# Fitting a nanobody to a DUF1508 domain-containing protein

The chemical problem at this site is that it mixes several kinds of surface. Exposed strand backbone needs hydrogen-bond partners, aromatic side chains need nonpolar company, and acidic and basic groups lie among them, each costly to bury unpaired. The target is a DUF1508 domain-containing protein from Planctomycetaceae, possibly just one domain of it.

Target sequence: MKSLFATTHARVYGTSDAWRFSNQARAGETFQKCNIQLIIEGDDESRYFLIVSPEGFFVADTWHESLDAAQDEAERVLGVTREDWTE

Starting nanobody: DVQLVESGGGLVQAGGSLRLSCAASGFTLDDDYSYWGRQAPGKGREWVSDIYGSDGSTYYASSVKGRFTISRDNAKNTLYLQMNNLKPEDTALYYCVKVTRLSDTELLYVWGQGTQVTVSS

Computed backbone of the complex, before any changes:
Amino acid sequence: MKSLFATTHARVYGTSDAWRFSNQARAGETFQKCNIQLIIEGDDESRYFLIVSPEGFFVADTWHESLDAAQDEAERVLGVTREDWTE
Amino acid sequence: DVQLVESGGGLVQAGGSLRLSCAASGFTLDDDYSYWGRQAPGKGREWVSDIYGSDGSTYYASSVKGRFTISRDNAKNTLYLQMNNLKPEDTALYYCVKVTRLSDTELLYVWGQGTQVTVSS
């Protein structure tokens, strides 16, 4: 079992139960700037869960087949780099 | 407007069965990632089961494996959770989640409001 942690800030669009990250606003859409807590938990025998917790919004989980895949998703969506993760 | 609506919860005795439904509107369930979670009173949220990919690969938490079955009917735009041999420990608010990729850098997360499952001993 591995646990990795990161934090970042992002624009969160939507409501507490239907939200997304984006670097572009859509017409008529508002956002909140949020602290985002990220956790990766898992191991090579099970899957790695990327847990994303924007302050004030429902916690989102996705699963990934490897640590690299989970970190790649966080980088793609939130710009979190390998150096940002701590154990 | 995008929405997930769960149904099928209720009160059931231990050993019983329930089938939960999660109907999507305003978007389509696809071959991306969908899952069921649950939240027991006074506890954090727990992932229960997910279905992923075009082949419909399924995964289960160890606490429910062999008792619960997730499925997806894309024609009805609905996710299901068949729950058998229910235990009091399964008592929780059950909610469905869809993760939809809108672009390379943009994921949409949608939660349903949940349906209560209460298992009496």

All structures and binding changes here are computed by a model, and none is measured. Numbering is sequential along each chain, with no antibody scheme applied. Mutations are always in the binder, and each mutant is built on and compared with the running best.

## CDR3 along the target's strand

The first mutant is Asp55→Glu/Gly56→Ser/Tyr109→Val. Asp55 and Gly56, in CDR2, have no lasting target contact. Tyr109, in CDR3, pairs its backbone with target Trp19 and rests against that residue and target Ala60. Predicted binding is greatly enhanced, and this becomes the running best.

Val109 keeps the same partners, while Glu55 and Ser56 stay out of contact. Binder Leu107 gains a backbone hydrogen bond with target Phe21, and binder Trp111 bonds to the backbone of target Val59, although some framework packing and a salt bridge to target Arg26 disappear. The smaller side chain may let CDR3 settle along the strand, but the CDR2 mutations could also contribute.

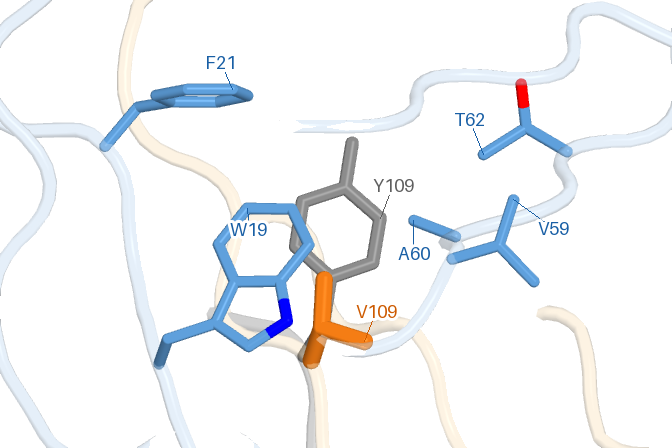
Tyr109→Val near target Trp19, Phe21 and Ala60, with the old side chain gray, the new one orange and target residues blue. Throughout, dashed lines are the polar contacts of just the one model drawn; the text counts only contacts that most of the models share.

The binder is next changed by Asp50→Phe/Thr105→Trp/Glu106→Gln. Asp50 forms a salt bridge with target Arg47, Glu106 forms one with target Arg20 and hydrogen-bonds to target Ser22, and Thr105 only grazes the surface. What follows for predicted binding is severe impairment.

Phe50 meets target Phe49, Asp61 and Trp63, and Trp105 reaches target Asn23, Arg76, Leu78 and Gly79. Gln106 merely leans on target Ser22, and both salt bridges are gone. The added aromatic contact apparently cannot repay the lost charge pairing.

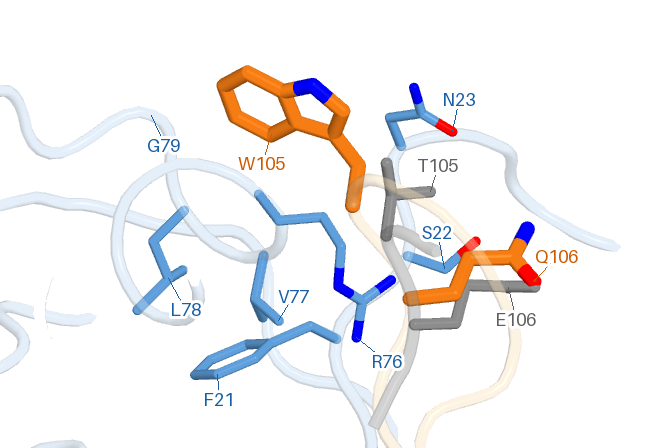
Thr105→Trp/Glu106→Gln near target Ser22, Asn23 and Arg76.

Leu108→Phe/Val109→Tyr replaces a leucine lying against target Arg20 and the valine beside target Trp19 and Ala60. In the model, this variant looks like a much worse binder than the running best.

Phe108 spreads over target Ala18, Trp19 and Arg20, and Tyr109 keeps valine's partners. However, the backbone bond between binder Leu107 and target Phe21 is lost. That bond appears when tyrosine leaves and vanishes when it returns, suggesting that tyrosine hinders strand pairing.

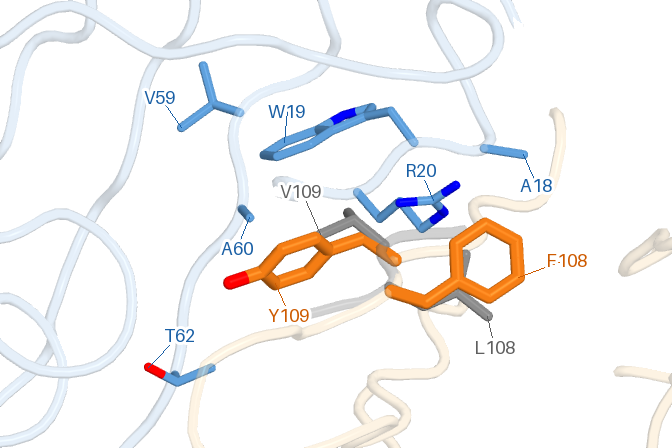
Leu108→Phe/Val109→Tyr with target Ala18, Trp19, Arg20 and Ala60.

Next comes Glu55→Asn/Val99→Met/Val109→Phe. Glu55 has no regular partner, Val99 touches target Thr62, and Val109 sits against target Trp19 and Ala60. Binding drops sharply, per the model.

Phe109 extends to target Thr62, Met99 loses that contact, and Asn55 remains uninvolved. The two enlarged side chains may be competing for the same space.

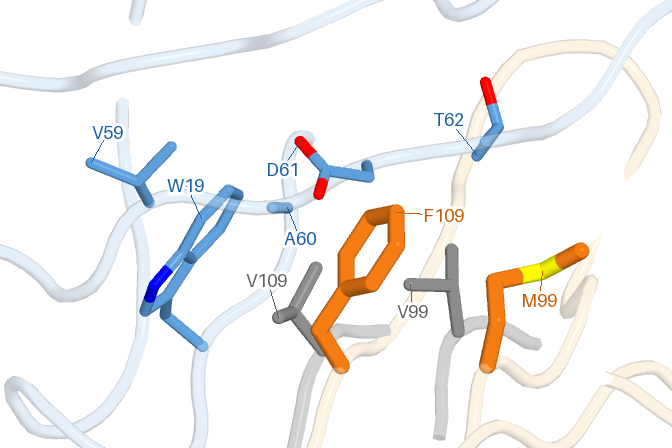
Val99→Met/Val109→Phe beside target Trp19, Ala60 and Thr62.

## The CDR1 tyrosines and the CDR3 side chains

Tyr33→Lys/Leu102→Lys alters a ring that lies on target Asp61 and Trp63 and a leucine that skims target Arg20. Think of it as a major downgrade to predicted binding.

The model finds no reliable placement for this mutant, so its contacts cannot be read. Lysine might seem suited to a nearby aspartate, but it probably makes a poor substitute for a flat ring against tryptophan.

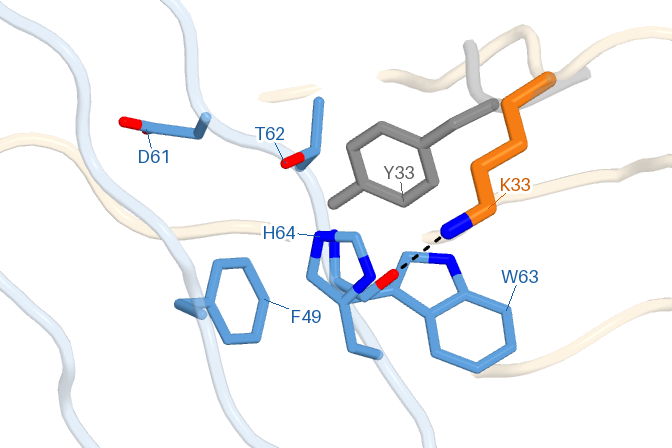
Tyr33→Lys with target Asp61, Thr62 and Trp63.

In Tyr33→Arg/Thr105→Val/Val109→Met, the same tyrosine changes along with the lightly engaged Thr105 and the valine on target Trp19 and Ala60. Carrying these mutations, the modelled complex appears far less stable than the running best.

Again the binding geometry is uncertain. Ring loss at 33 and extra bulk at 109 are both plausible causes.

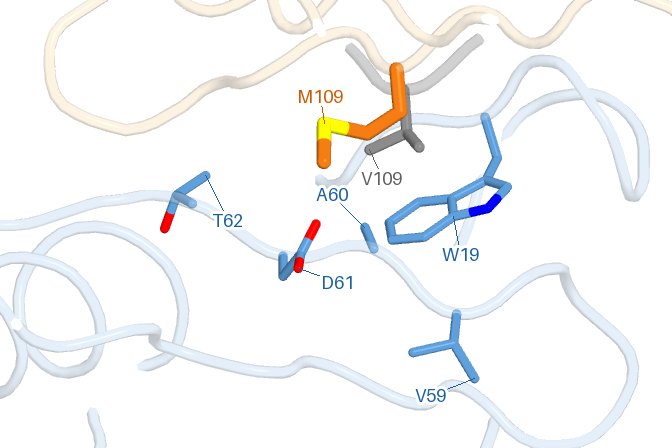
Val109→Met near target Trp19, Ala60 and Thr62.

Mutant Leu108→Phe/Val109→Phe puts rings where leucine meets target Arg20 and valine meets target Trp19 and Ala60. Predicted binding is diminished.

Phe108 adds target Ala18 and Trp19 to its contacts, and Phe109 reaches target Thr62, which binder Val99 no longer touches. Crowding is a likely explanation. The loss is milder than with Leu108→Phe/Val109→Tyr, which differs only by a hydroxyl, so that group seems to carry its own cost here.

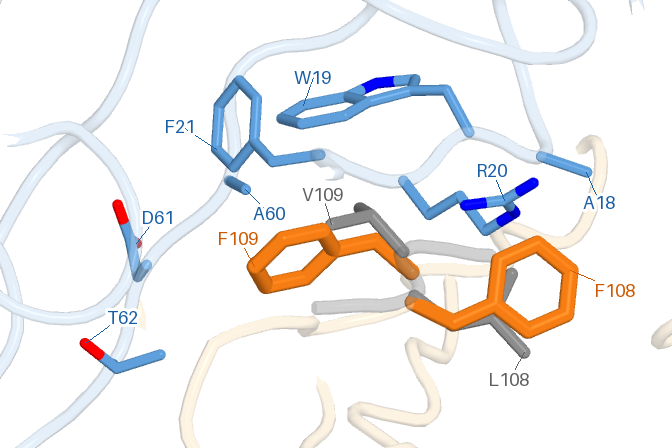
Leu108→Phe/Val109→Phe alongside target Trp19, Arg20, Ala60 and Thr62.

Now the binder is changed by Tyr35→Phe/Leu107→Phe/Val110→Ala. Tyr35 hydrogen-bonds to target Asp61, Leu107 pairs with the backbone of target Phe21 and touches target Val77, and Val110 brushes target Asp17 and Ala18. The computed result is heavily impaired binding.

No dependable complex emerges. Phe35 lacks the hydrogen-bonding hydroxyl, and Phe107 may be too bulky beside the target's helix, but the effects cannot be separated.

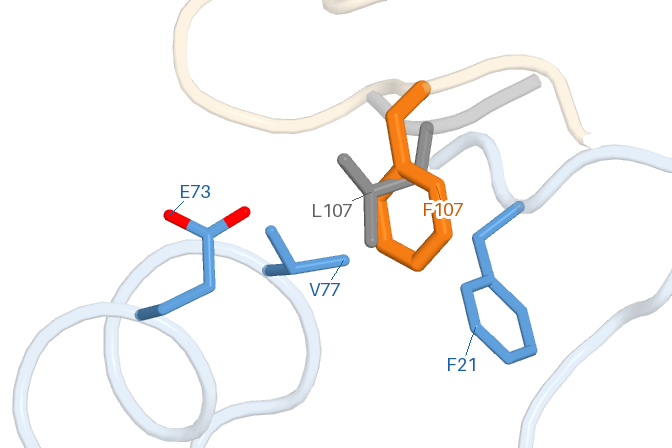
Leu107→Phe with target Phe21, Glu73 and Val77.

## Around the base of CDR3

Thr100→Gly/Thr105→Pro/Val109→Phe changes a threonine with no steady partner, another at the rim of the interface, and the valine against target Trp19 and Ala60. This variant is predicted to be a far worse binder than the running best.

Gly100 makes no lasting contact, and Pro105 just reaches target Asn23. Phe109 again touches target Thr62, while binder Trp111 loses its bond to target Val59. Bulk at 109 may be responsible, though glycine and proline could also disturb the loop's shape.

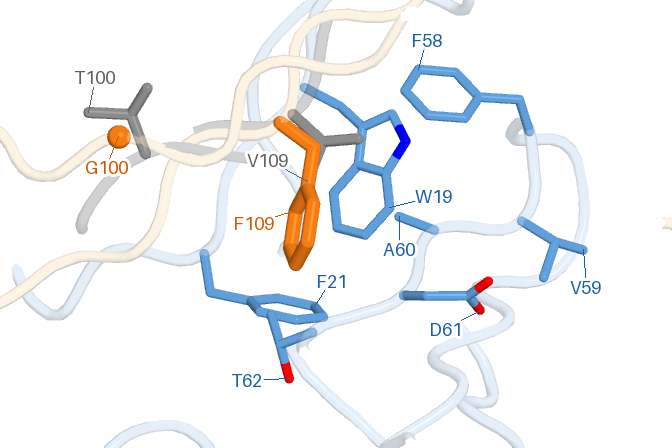
Thr100→Gly/Val109→Phe near target Trp19, Val59, Ala60 and Thr62.

Try Val99→Lys/Val109→Met, where the first valine contacts target Thr62 and the second contacts target Trp19 and Ala60. Binding falls, according to the model.

Lys99 keeps its contact and adds a salt bridge to target Glu73. Met109 stretches to target Thr62, and binder Trp111 gains some packing but again loses its bond to target Val59. A new charge pair evidently does not guarantee a gain, perhaps because these longer side chains crowd each other.

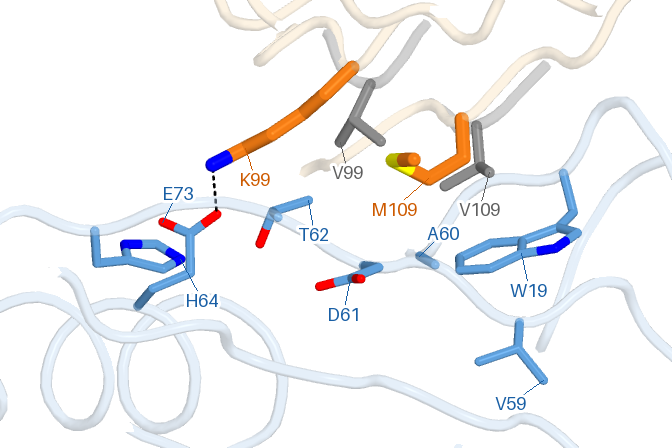
Val99→Lys/Val109→Met with target Trp19, Thr62 and Glu73.

Leu29→Phe/Val109→Ala combines a CDR1 position that has no steady target contact with the valine on target Trp19 and Ala60. Think of this as an upgrade to predicted binding. It becomes the running best, so both mutations carry forward.

Ala109 gives up target Ala60 but retains its backbone bond and packing with target Trp19. Binder Tyr33 gains a hydrogen bond to the backbone of target Trp63, and binder Trp47 and Trp111 settle against target Phe49 and Trp19, respectively. A methyl group at 109 probably leaves room for the surrounding interface to close. Phe29 stays out of contact, but an indirect contribution cannot be excluded.

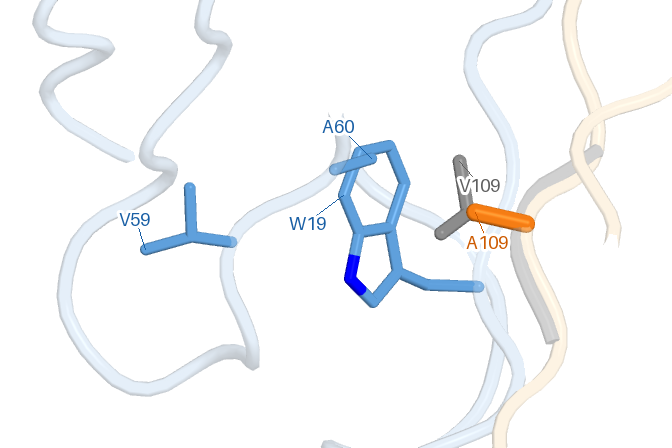
Val109→Ala beside target Trp19, Val59 and Ala60.

## The polar contacts and their neighbours

Tyr35→His/Glu106→Gln changes the tyrosine that bonds to the backbone of target Asp61 and touches target Trp63, plus the glutamate that engages target Arg20 and Ser22. With these mutations, the predicted complex appears much less stable than the running best.

The model cannot place the binder with confidence. Both swaps look mild, but histidine may fall short of the backbone that tyrosine reaches, and glutamine cannot form a salt bridge.

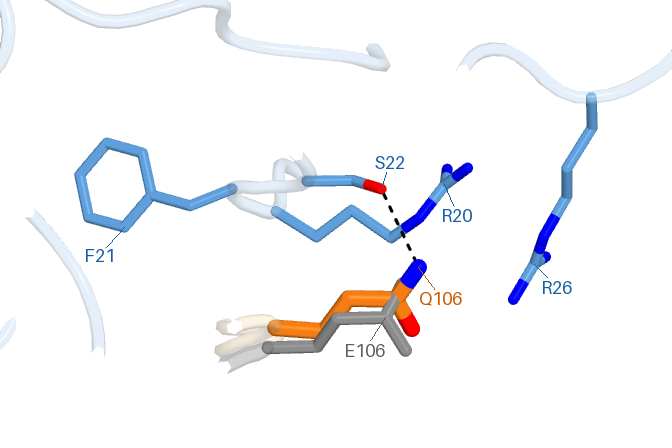
Glu106→Gln near target Arg20, Ser22 and Arg26.

Mutant Tyr35→Arg/Asp50→Asn/Arg101→Glu alters that same tyrosine and the salt-bridge partners of target Arg47 and Glu73. Binder Arg101 also lies near the like charge of target Arg76. Predicted binding is greatly diminished.

There is no trustworthy geometry to inspect. Reversing the charge at 101 may simply trade repulsion from arginine for repulsion from glutamate, while the other mutations remove groups that had partners.

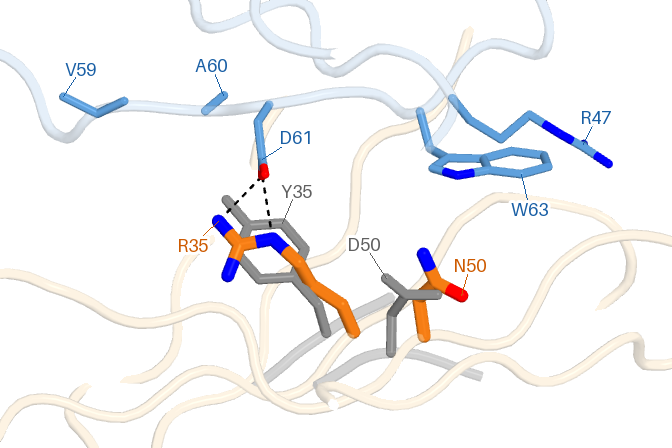
Tyr35→Arg/Asp50→Asn with target Arg47, Asp61 and Trp63.

The binder is then changed by Asp50→Thr/Arg101→Tyr/Asp104→Tyr. Asp50 pairs with target Arg47 and touches target Trp63, Arg101 pairs with target Glu73, and Asp104 has only glancing contact with target Arg76 and Val77. The expected effect on binding is impairment.

Thr50 still touches target Trp63, Tyr101 hydrogen-bonds to target Glu73, and Tyr104 lies against target Arg76 and bonds to it through the backbone. These neutral contacts seem insufficient to replace the lost salt bridges.

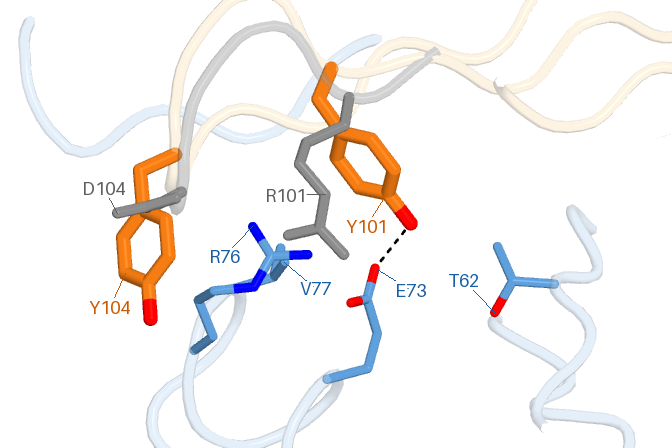
Arg101→Tyr/Asp104→Tyr beside target Glu73, Arg76 and Val77.

Tyr59→Pro/Glu106→Ala/Leu108→Pro replaces a tyrosine resting on target Arg47 and the glutamate and leucine that both contact target Arg20. As modelled, this variant looks like a far poorer binder than the running best.

Its position on the target is unresolved. Alanine removes the charge pairing, and proline, with its restricted backbone and missing amide hydrogen, could distort either binder segment.

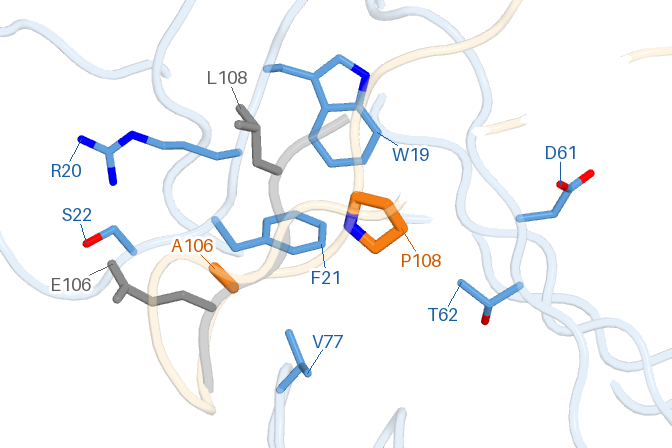
Glu106→Ala/Leu108→Pro near target Trp19, Arg20, Phe21 and Ser22.

Next is Thr105→Trp/Glu106→Thr. Thr105 sits loosely by target Phe21, Asn23, Arg76 and Val77, while Glu106 holds target Arg20 and Ser22. Binding drops steeply, per the model.

No convincing arrangement is found. Every mutant lacking Glu106 fares very poorly, which points to its carboxylate, although it is never changed alone.

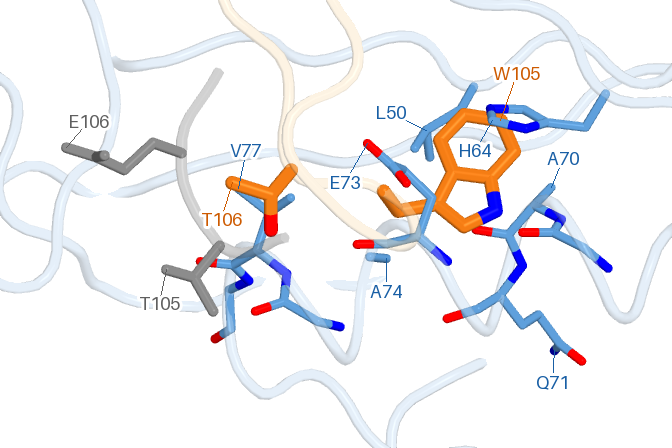
Thr105→Trp/Glu106→Thr, overlaid on the earlier design's pose, with target Glu73, Arg76, Val77 and Leu78.

Ser34→Gly/Tyr35→Arg/Leu107→Asp changes a serine that grazes target Trp63, the tyrosine on target Asp61 and Trp63, and the leucine engaging target Phe21 and Val77. Count it as a large downgrade to predicted binding.

The complex is too uncertain to assign contacts. A carboxylate beside nonpolar target Val77 is probably costly, arginine may not reproduce tyrosine's fit, and glycine could loosen CDR1.

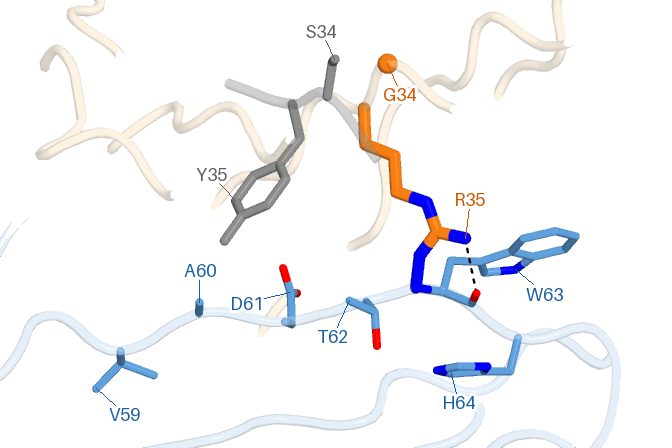
Ser34→Gly/Tyr35→Arg with target Asp61, Thr62 and Trp63.

## The whole interface

The best design overall is the Leu29→Phe/Val109→Ala mutant. Relative to the start it carries Leu29→Phe/Asp55→Glu/Gly56→Ser/Tyr109→Ala, and it is predicted to bind far better, with a confidently modelled interface.

Final sequence: DVQLVESGGGLVQAGGSLRLSCAASGFTFDDDYSYWGRQAPGKGREWVSDIYGSESSTYYASSVKGRFTISRDNAKNTLYLQMNNLKPEDTALYYCVKVTRLSDTELLAVWGQGTQVTVSS

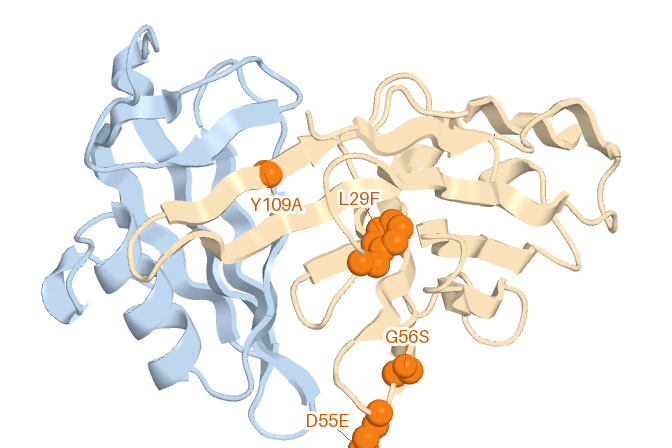
The final complex, with the target pale blue, the binder pale orange and side chains that differ from the start as orange spheres.

The predictions favor a binder whose backbone pairs with the target's, with binder positions 107, 109 and 111 bonded to target Phe21, Trp19 and Asp17. They favor a small side chain at 109, alanine or valine, alongside leucines at 107 and 108, a compact Val99, and Trp111 covering target Trp19, Phe58, Val59 and Ala60.

Around that core, they favor binder tyrosines at 33 and 35, supplying rings and hydrogen bonds to the target stretch from Asp61 to Trp63. They also favor matched charges: binder Asp50 for target Arg47, binder Arg101 for target Glu73, and binder Glu106 for target Arg20.

Because every mutant combines mutations, these preferences are inferences from recurring patterns. On that evidence, the predictions argue against bulk at 109, charged replacements for the CDR1 tyrosines or Leu107, proline in the pairing segment, and trading an existing salt bridge for more aromatic contact.